# Reshaping a minibinder for the tensin-2 C2 domain

Our target was the C2 tensin-type domain of mouse tensin-2.

Target sequence: SSPLFLHYVFVPVLPAFEPNTGFQPFLKIYQSMQLVYTSGVYRIAGPGPQQLCISLEPALLLKGDVMVTCYHKGGQGTDRTLVFRVQFHTCTIHGSRLTFPKDQLDEAWADERFPFQASVEFVFSSS

Starting binder sequence: MSVLDLLGPSDVIVDVQETEGGYLLIVRNLASGTVKILVISVEEFRRLSPEEFARRLAEAQRRAREEAARR

Structure prediction before any mutation:
Amino acid sequence: SSPLFLHYVFVPVLPAFEPNTGFQPFLKIYQSMQLVYTSGVYRIAGPGPQQLCISLEPALLLKGDVMVTCYHKGGQGTDRTLVFRVQFHTCTIHGSRLTFPKDQLDEAWADERFPFQASVEFVFSSS
Amino acid sequence: MSVLDLLGPSDVIVDVQETEGGYLLIVRNLASGTVKILVISVEEFRRLSPEEFARRLAEAQRRAREEAARR
Repeated sequence: SSPLFLHYVFVPVLPAFEPNTGFQPFLKIYQSMQLVYTSGVYRIAGPGPQQLCISLEPALLLKGDVMVTCYHKGGQGTDRTLVFRVQFHTCTIHGSRLTFPKDQLDEAWADERFPFQASVEFVFSSS
Repeated sequence: MSVLDLLGPSDVIVDVQETEGGYLLIVRNLASGTVKILVISVEEFRRLSPEEFARRLAEAQRRAREEAARR
């Protein structure tokens, strides 16, 4: 039940979400149903990169129920597509790393644009 | 923890791009050829040692030139 610092989030680059203009992911992180972090929108052109490694500075202190969502920002306005969603409780984390393969990610598990061998990973340190 | 801690022994920074959410460091692994992107916030970017960042960027450019010459 001790809080954990979240330092890195590793997300696959998914060019199939936007084949012509590039993948534009952003994250929202909730603790106990309250938004505690939102990233800006990243613009990733081309198909070359395989992984997006997001450093949270300062590290995000989390305790209890956590939900992490990743969206792709579409055209103009409020368009967005859910890329994945995952939930976990910090008490279940027994090391520094937590990895979710595709089949454990809401939305992504059935999405052919998300490669079957890709995963989402979180890196923590103790408080 | 620094974003630089994510760089392994064969990783070199080949480009830096500004984005809405901060900065993107484009990293190529010279052993595997894979490319990853390190995202840092504006605040973290401002706190990096300018000397260390410049050194890593120069190293990445040098390695890219060497890789191109080998082809």

Nothing here was measured: every structure was predicted, and every effect reflects how the model scored the interface.

## Variant 1

We began with four binder swaps: Val14 to Glu, Glu20 to Ile, Ile37 to Tyr and Val39 to Ile. Val14 had no lasting target contact, while Glu20 touched target Val41 and formed a salt bridge with target Arg43. Ile37 and Val39, on the binder's third strand, paired backbone to backbone with the target and together covered its Tyr42, Ile44, Leu52 and Ile54.

Predicted affinity fell sharply, and the model could no longer place the binder reliably. Larger side chains may have crowded the paired strands, but we cannot single out one swap.

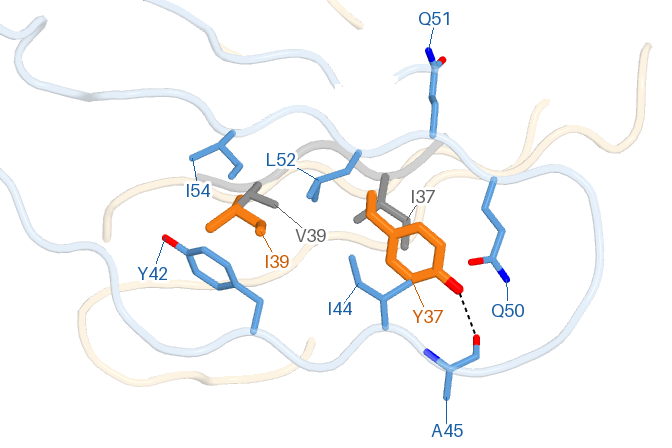
Binder Ile37 to Tyr and Val39 to Ile, old side chains in gray and new in orange, with target residues including Tyr42, Ile44, Leu52 and Ile54 in blue. Throughout, dashed lines are the polar contacts of just the one model drawn; the text counts only contacts that most of the models share.

## Variant 2

Back on the starting design, we had Lys36 to Asn and Val39 to Tyr, both on the third strand. Lys36 had rested against target Gln51 and Cys53, and Val39 against target Tyr42, Leu52, Cys53 and Ile54.

This was a much poorer predicted binder, with no dependable arrangement of the two chains. Valine is compact and favors strands, so a plausible reading is that tyrosine did not fit its space, although losing the lysine may also have mattered.

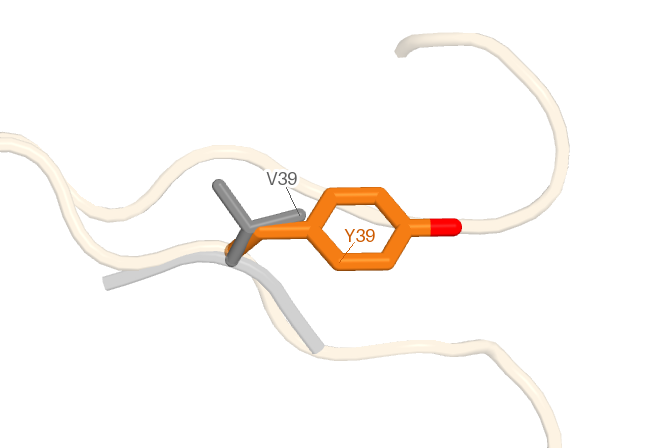
Binder Val39 to Tyr, with the old binder overlaid on the new pose and no target residue near enough to draw.

## Variant 3

Now to the binder's loops, with Leu6 to Asp and Glu20 to Ile. Leu6 had lain against target Tyr8 and Phe10, and Glu20 had paired with target Arg43.

The modelled interaction got far weaker, and the binder's position became uncertain. Putting a charge beside aromatic rings could have been costly, as could removing a salt bridge.

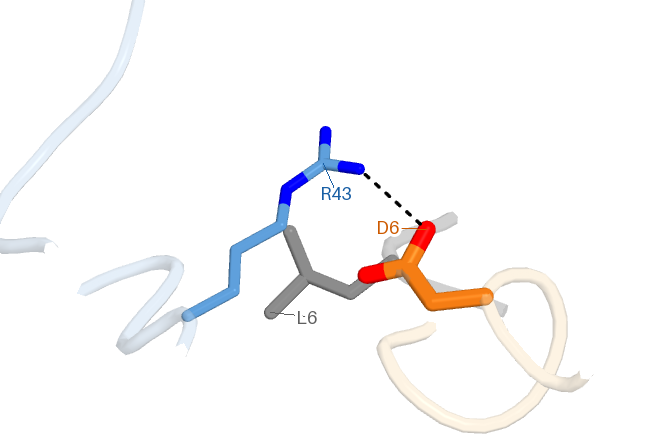
Binder Leu6 to Asp with target Arg43, the old binder superimposed on the new pose.

## Variant 4

Next came Ser2 to Asp and Leu38 to Met. Ser2, in the binder's N-terminal loop, had made a backbone hydrogen bond to target Tyr8, while Leu38 on the third strand touched target Cys53.

The pair scored far below the starting design and left no trustworthy contacts to inspect. Perhaps the added charge unsettled the N-terminus, or flexible methionine covered the cysteine less well.

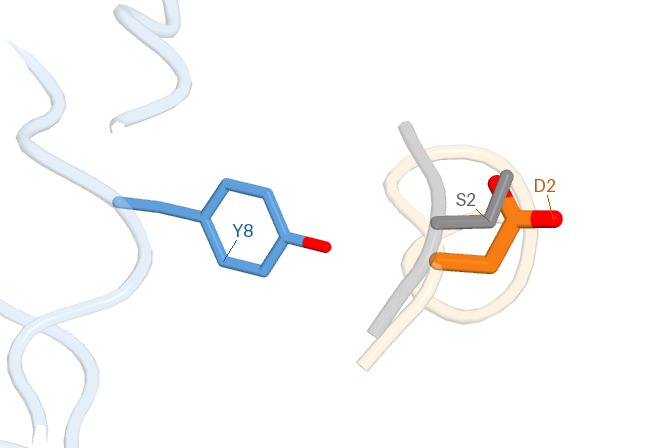
Binder Ser2 to Asp beside target Tyr8.

## Variant 5

Here the swaps were Lys36 to Ser and Val39 to Met. Recall that Lys36 touched target Gln51 and Cys53, and that Val39 sat among target Tyr42, Leu52 and Ile54.

Predicted affinity fell, and the model found no convincing placement. Methionine is hydrophobic but lacks valine's branching next to the backbone, which hints that shape mattered here. The serine could equally have contributed.

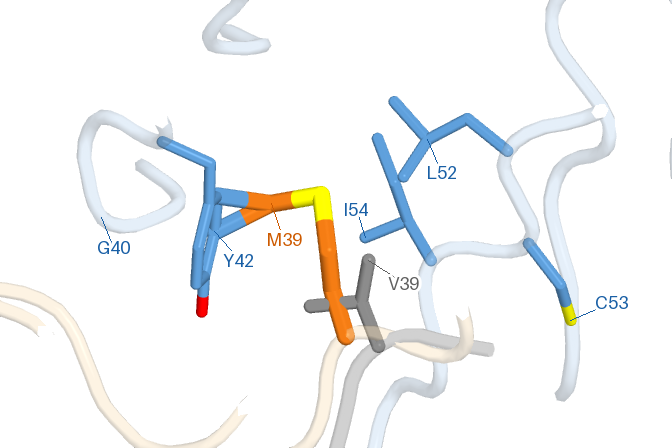
Binder Val39 to Met among target Gly40, Tyr42, Leu52, Cys53 and Ile54.

## Variant 6

Still on the starting design, we had two loop swaps, Val3 to Ala and Val42 to Thr. Val3 had leaned on target Ser55, and Val42 had no consistent partner on the target.

This was a better predicted binder, so both swaps were carried forward. Ala3 made a backbone hydrogen bond to target Ser55, and binder Met1 gained one to target Glu57. The smaller side chain may have let the N-terminus settle closer. Thr42 made no regular contact, though a more polar residue there may have helped too.

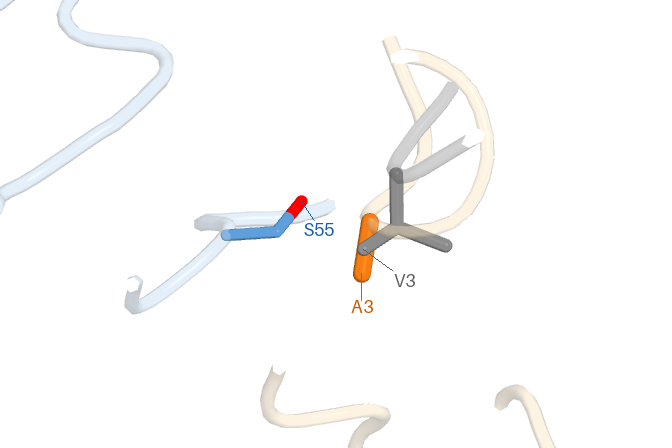
Binder Val3 to Ala next to target Ser55.

## Variant 7

On that new background came Ser10 to Asn, Thr19 to Ile, Val27 to Ala and Leu38 to Met. Ser10 and Val27 had no stable contact with the target. Thr19, in a loop, touched target Tyr42 and hydrogen bonded to the backbone of target Arg43, while Leu38 met target Cys53.

The variant scored far below the best design so far, without a reliable pose. Isoleucine lacks threonine's hydroxyl, which offers one explanation. Notice also that Leu38 to Met had now appeared in two large losses, though never alone.

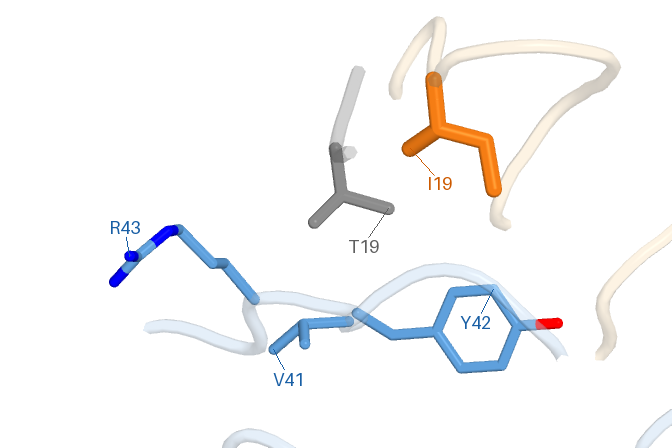
Binder Thr19 to Ile with target Val41, Tyr42 and Arg43.

## Variant 8

This variant combined Gly8 to Glu, Val27 to Ala, Glu43 to Asp and Glu44 to Arg. Gly8, in a loop, and Val27, on the second strand, had no persistent target contacts, and the two loop glutamates offered only a graze of target Glu57 by Glu44.

The modelled interaction got stronger, and all four swaps stayed. Among the new residues, only Asp43 even brushed the target, at Glu57. Elsewhere, binder Ser2 gained a hydrogen bond to target Glu57 as Met1 lost its own, binder Leu6 traded target Tyr8 for Cys53, and binder Gln17 bonded to the backbone of target Arg43. Replacing Glu44 may have eased repulsion from target Glu57, but the direct contacts do not explain the gain.

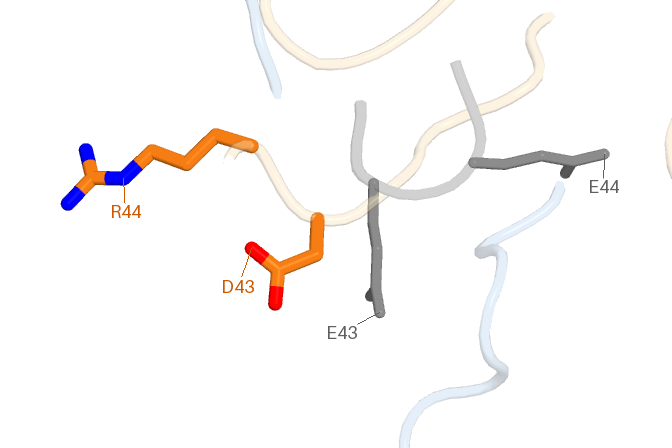
Binder Glu43 to Asp and Glu44 to Arg, with the old binder overlaid on the new pose and no target residue within drawing range.

## Variant 9

We then had Gln17 to Glu and Val39 to Trp. Gln17, on the first strand, held that new bond to the backbone of target Arg43, and Val39 still nestled against target Tyr42, Leu52 and Ile54.

Predicted affinity dropped steeply, and the binder had no well-defined position. Tryptophan was probably too bulky for the valine's site. Glutamate also cannot donate a side-chain hydrogen bond as glutamine can.

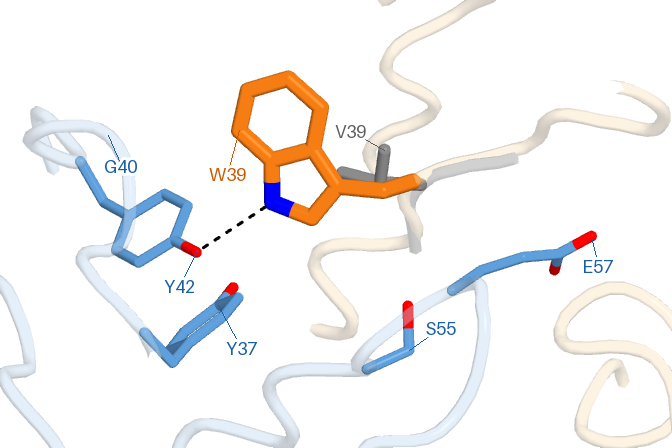
Binder Val39 to Trp with target Tyr37, Tyr42, Ser55 and Glu57, the old binder superimposed on the new pose.

## Variant 10

Consider the end of the third strand, with Ser41 to Gly and Thr42 to Arg. Ser41 had hydrogen bonded to target Tyr37 and paired with the backbone of target Ser55 and Glu57. Thr42 had rested on that same glutamate.

The result was a far poorer predicted binder. Gly41 only skimmed target Glu57, and Arg42 made glancing contact with target Glu57 and Pro58, forming no salt bridge. Binder Ser2 also lost its bond to target Tyr8. Glycine has no hydroxyl and is a poor strand former, so the pairing probably frayed, though the arginine may share the blame.

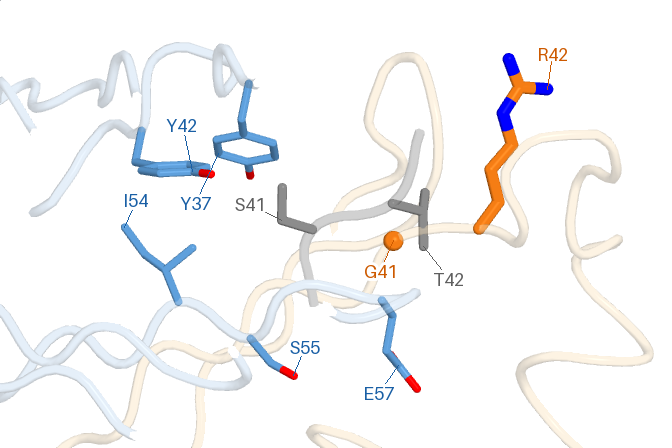
Binder Ser41 to Gly and Thr42 to Arg with target Tyr37, Tyr42, Ile54, Ser55 and Glu57.

## Variant 11

Two regions changed together through Ser2 to Tyr, Ala3 to Tyr, Val39 to Met and Ser41 to Asn. Ser2 had bonded to target Tyr8 and Glu57, and Ala3 to target Ser55. Val39 and Ser41 had paired with the target strand from Cys53 to Glu57.

The modelled interaction became much weaker, with no credible docking. Two large rings may have crowded the N-terminus while the other swaps disturbed the strand, but we cannot separate those effects.

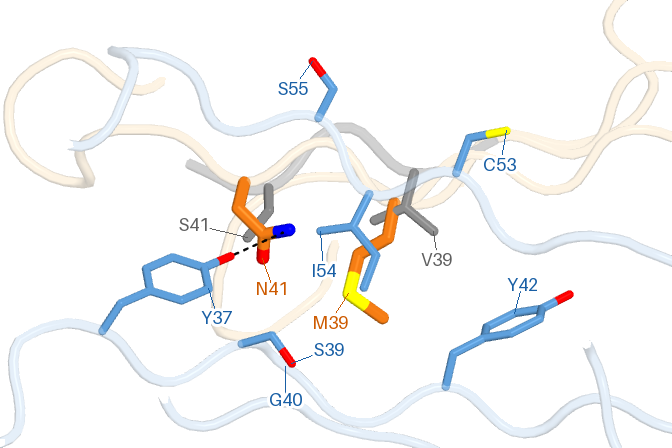
Binder Val39 to Met and Ser41 to Asn with target Tyr37, Tyr42, Cys53, Ile54 and Ser55.

## Variant 12

Next were Ile37 to Thr and Thr42 to Val. Ile37 had pressed against target Ile44 and Leu52 and paired with the backbone of target Cys53, while Thr42 touched target Glu57.

This scored below the best design so far. Thr37 kept those contacts and even added backbone pairing with target Gln51. However, binder Val39 lost target Leu52, and binder Ser2 and Gln17 lost hydrogen bonds, despite other gains near the N-terminus. A smaller, polar side chain probably suited the hydrophobic patch less well, though Val42's looser contact with target Glu57 may also have counted.

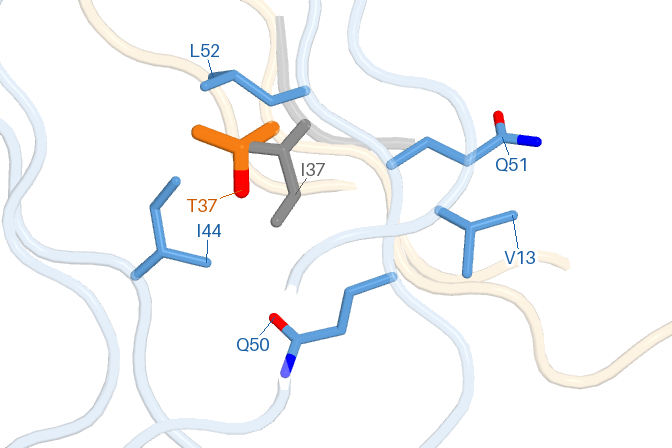
Binder Ile37 to Thr with target Val13, Ile44, Gln50, Gln51 and Leu52.

## Variant 13

This time we had Met1 to Tyr and Arg56 to His. Met1 had lain against target His7 and Tyr8, and Arg56 reached from the binder's helix to form a salt bridge with target Glu57.

Predicted affinity went down. Tyr1 kept both contacts and added target Ser125, whereas His56 had no lasting contact, and binder Ser2 lost its bond to target Glu57. Histidine is shorter than arginine and mostly neutral, so the missing salt bridge is a likely cause, although neither swap was tested alone.

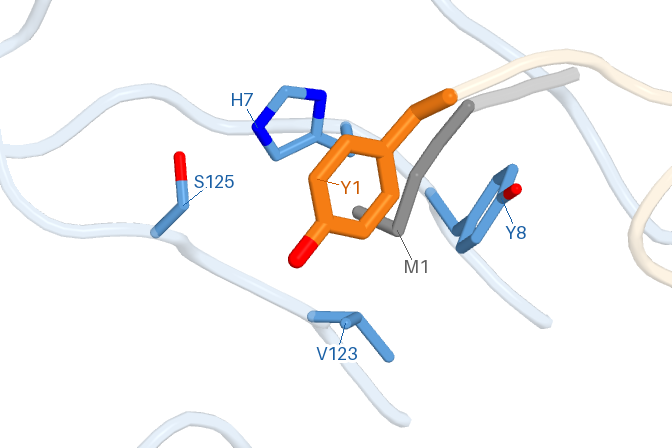
Binder Met1 to Tyr with target His7, Tyr8, Val123 and Ser125.

## Variant 14

Here was a single swap, Ala3 to Asp, at the residue whose backbone bonded to target Ser55.

It made a much poorer predicted binder, which the model could not position with confidence. Aspartate is larger and negatively charged, so it may have been crowded, or repelled by target Glu57. A preference for a small residue would also fit the earlier results with valine and tyrosine here.

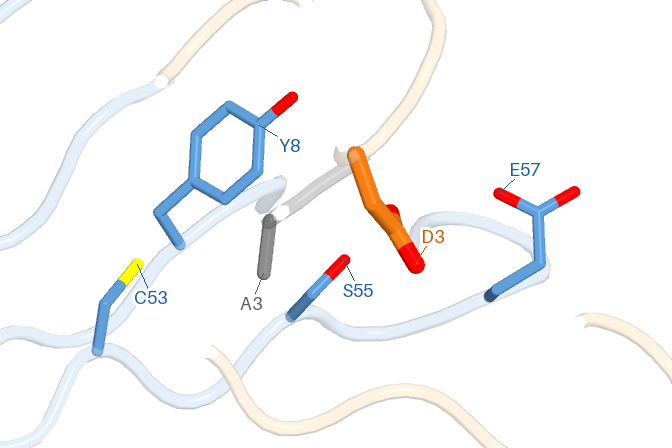
Binder Ala3 to Asp with target Tyr8, Cys53, Ser55 and Glu57.

## Variant 15

Then came Ser2 to Arg, Ala3 to Leu, Asp5 to Tyr and Ile40 to Lys. Ser2 and Ala3 had supplied hydrogen bonds to target Tyr8, Ser55 and Glu57. Asp5 had grazed target Tyr8, and Ile40 on the third strand lay against target Glu57.

The variant scored far below the best design so far, and its placement was unreliable. Adding positive charge near the glutamate was not sufficient. Bulk at the N-terminus is again a reasonable suspect, among several.

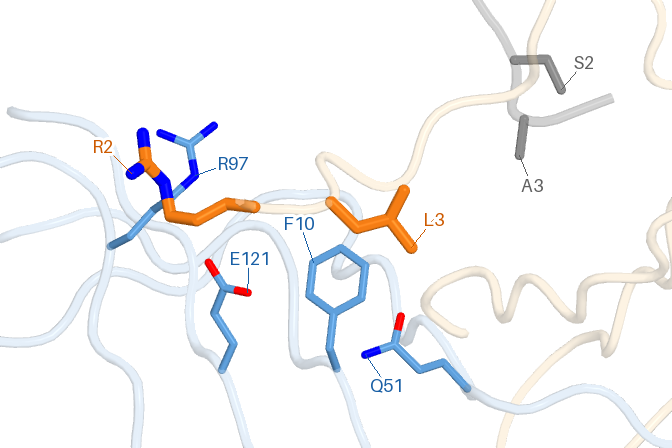
Binder Ser2 to Arg and Ala3 to Leu with target Phe10, Gln51, Arg97 and Glu121, the old binder overlaid on the new pose.

## Variant 16

Glu8 to Gly and Asp43 to Glu restored two starting residues. Glu8 had no regular target partner, and Asp43 only brushed target Glu57.

Predicted affinity was essentially unchanged, and neither swap was kept. Glu43 now touched target Tyr37 and made a backbone hydrogen bond to it, so extra contacts need not bring a gain. This also suggests that the improvement in variant 8 owed more to Val27 to Ala, Glu44 to Arg, or both.

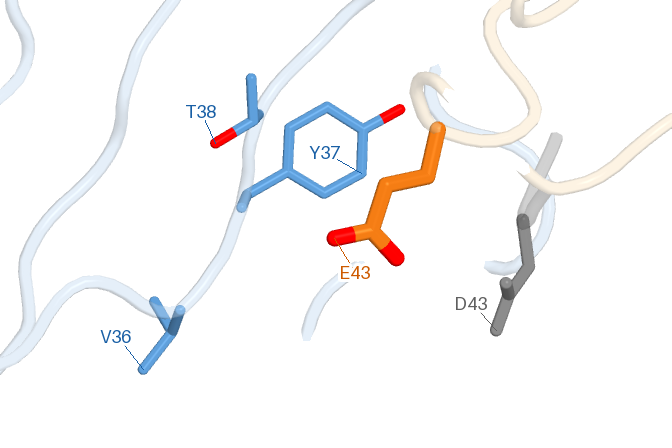
Binder Asp43 to Glu beside target Val36, Tyr37 and Thr38.

## Variant 17

At the same loop position we had Asp43 to Arg, replacing the residue that lightly touched target Glu57.

Predicted affinity rose, and the swap was kept. Binder Arg43 hydrogen bonded to the backbone of target Ala59, although binder Val39 lost target Leu52 and binder Thr42 lost target Glu57. Arginine's reach and hydrogen bond donors probably offered what neither acidic residue could, and its charge may have suited the nearby target glutamate.

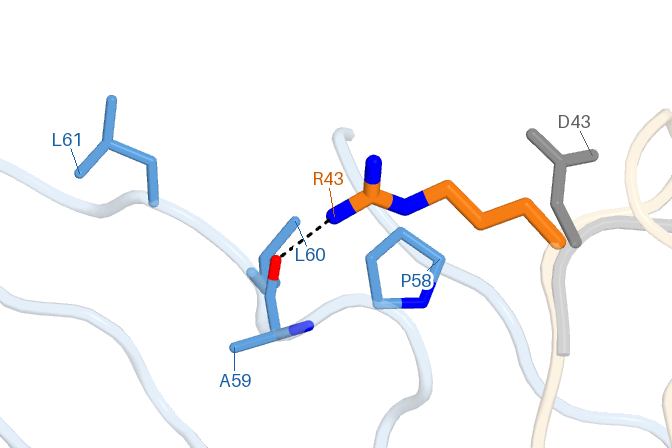
Binder Asp43 to Arg with target Pro58, Ala59, Leu60 and Leu61.

## What this target wants from a binder

Variant 17 was the best design overall, and a far better predicted binder than the start. It carried Val3 to Ala, Gly8 to Glu, Val27 to Ala, Val42 to Thr, Glu43 to Arg and Glu44 to Arg.

Final binder sequence: MSALDLLEPSDVIVDVQETEGGYLLIARNLASGTVKILVISTRRFRRLSPEEFARRLAEAQRRAREEAARR

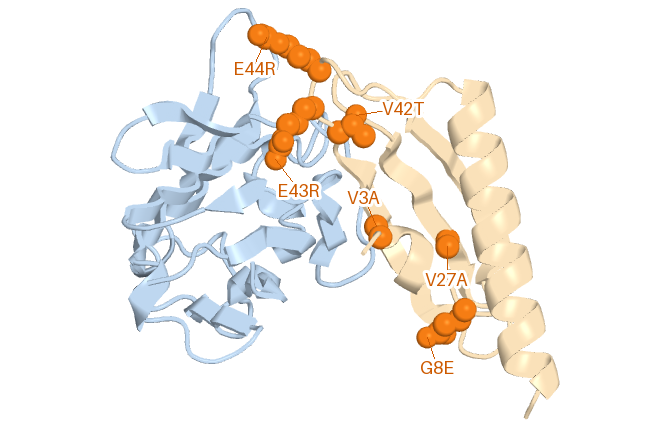
The whole final complex, with the target in pale blue, the binder in pale orange and side chains that differ from the start as orange spheres.

So what should we take away? The predictions favor a binder strand paired with target Cys53, Ser55 and Glu57. Along it, they favor branched hydrophobic residues, with binder Ile37 against target Ile44 and Leu52 and binder Val39 against target Tyr42 and Ile54, followed by a small polar Ser41 bonding to target Tyr37.

They also favor small residues at binder positions 2 and 3, flanked by hydrophobic Met1 and Leu6. Around target Glu57 to Ala59, they favor arginines, at binder position 56 for a salt bridge and at 43 for a bond to the target backbone.

The predictions argue most directly against aspartate at binder position 3. With less certainty, because those swaps came in groups, they argue against bulk at 2 and 3, negative charge at 2 or 6, a polar residue at 37, glycine at 41, and anything larger than valine at 39.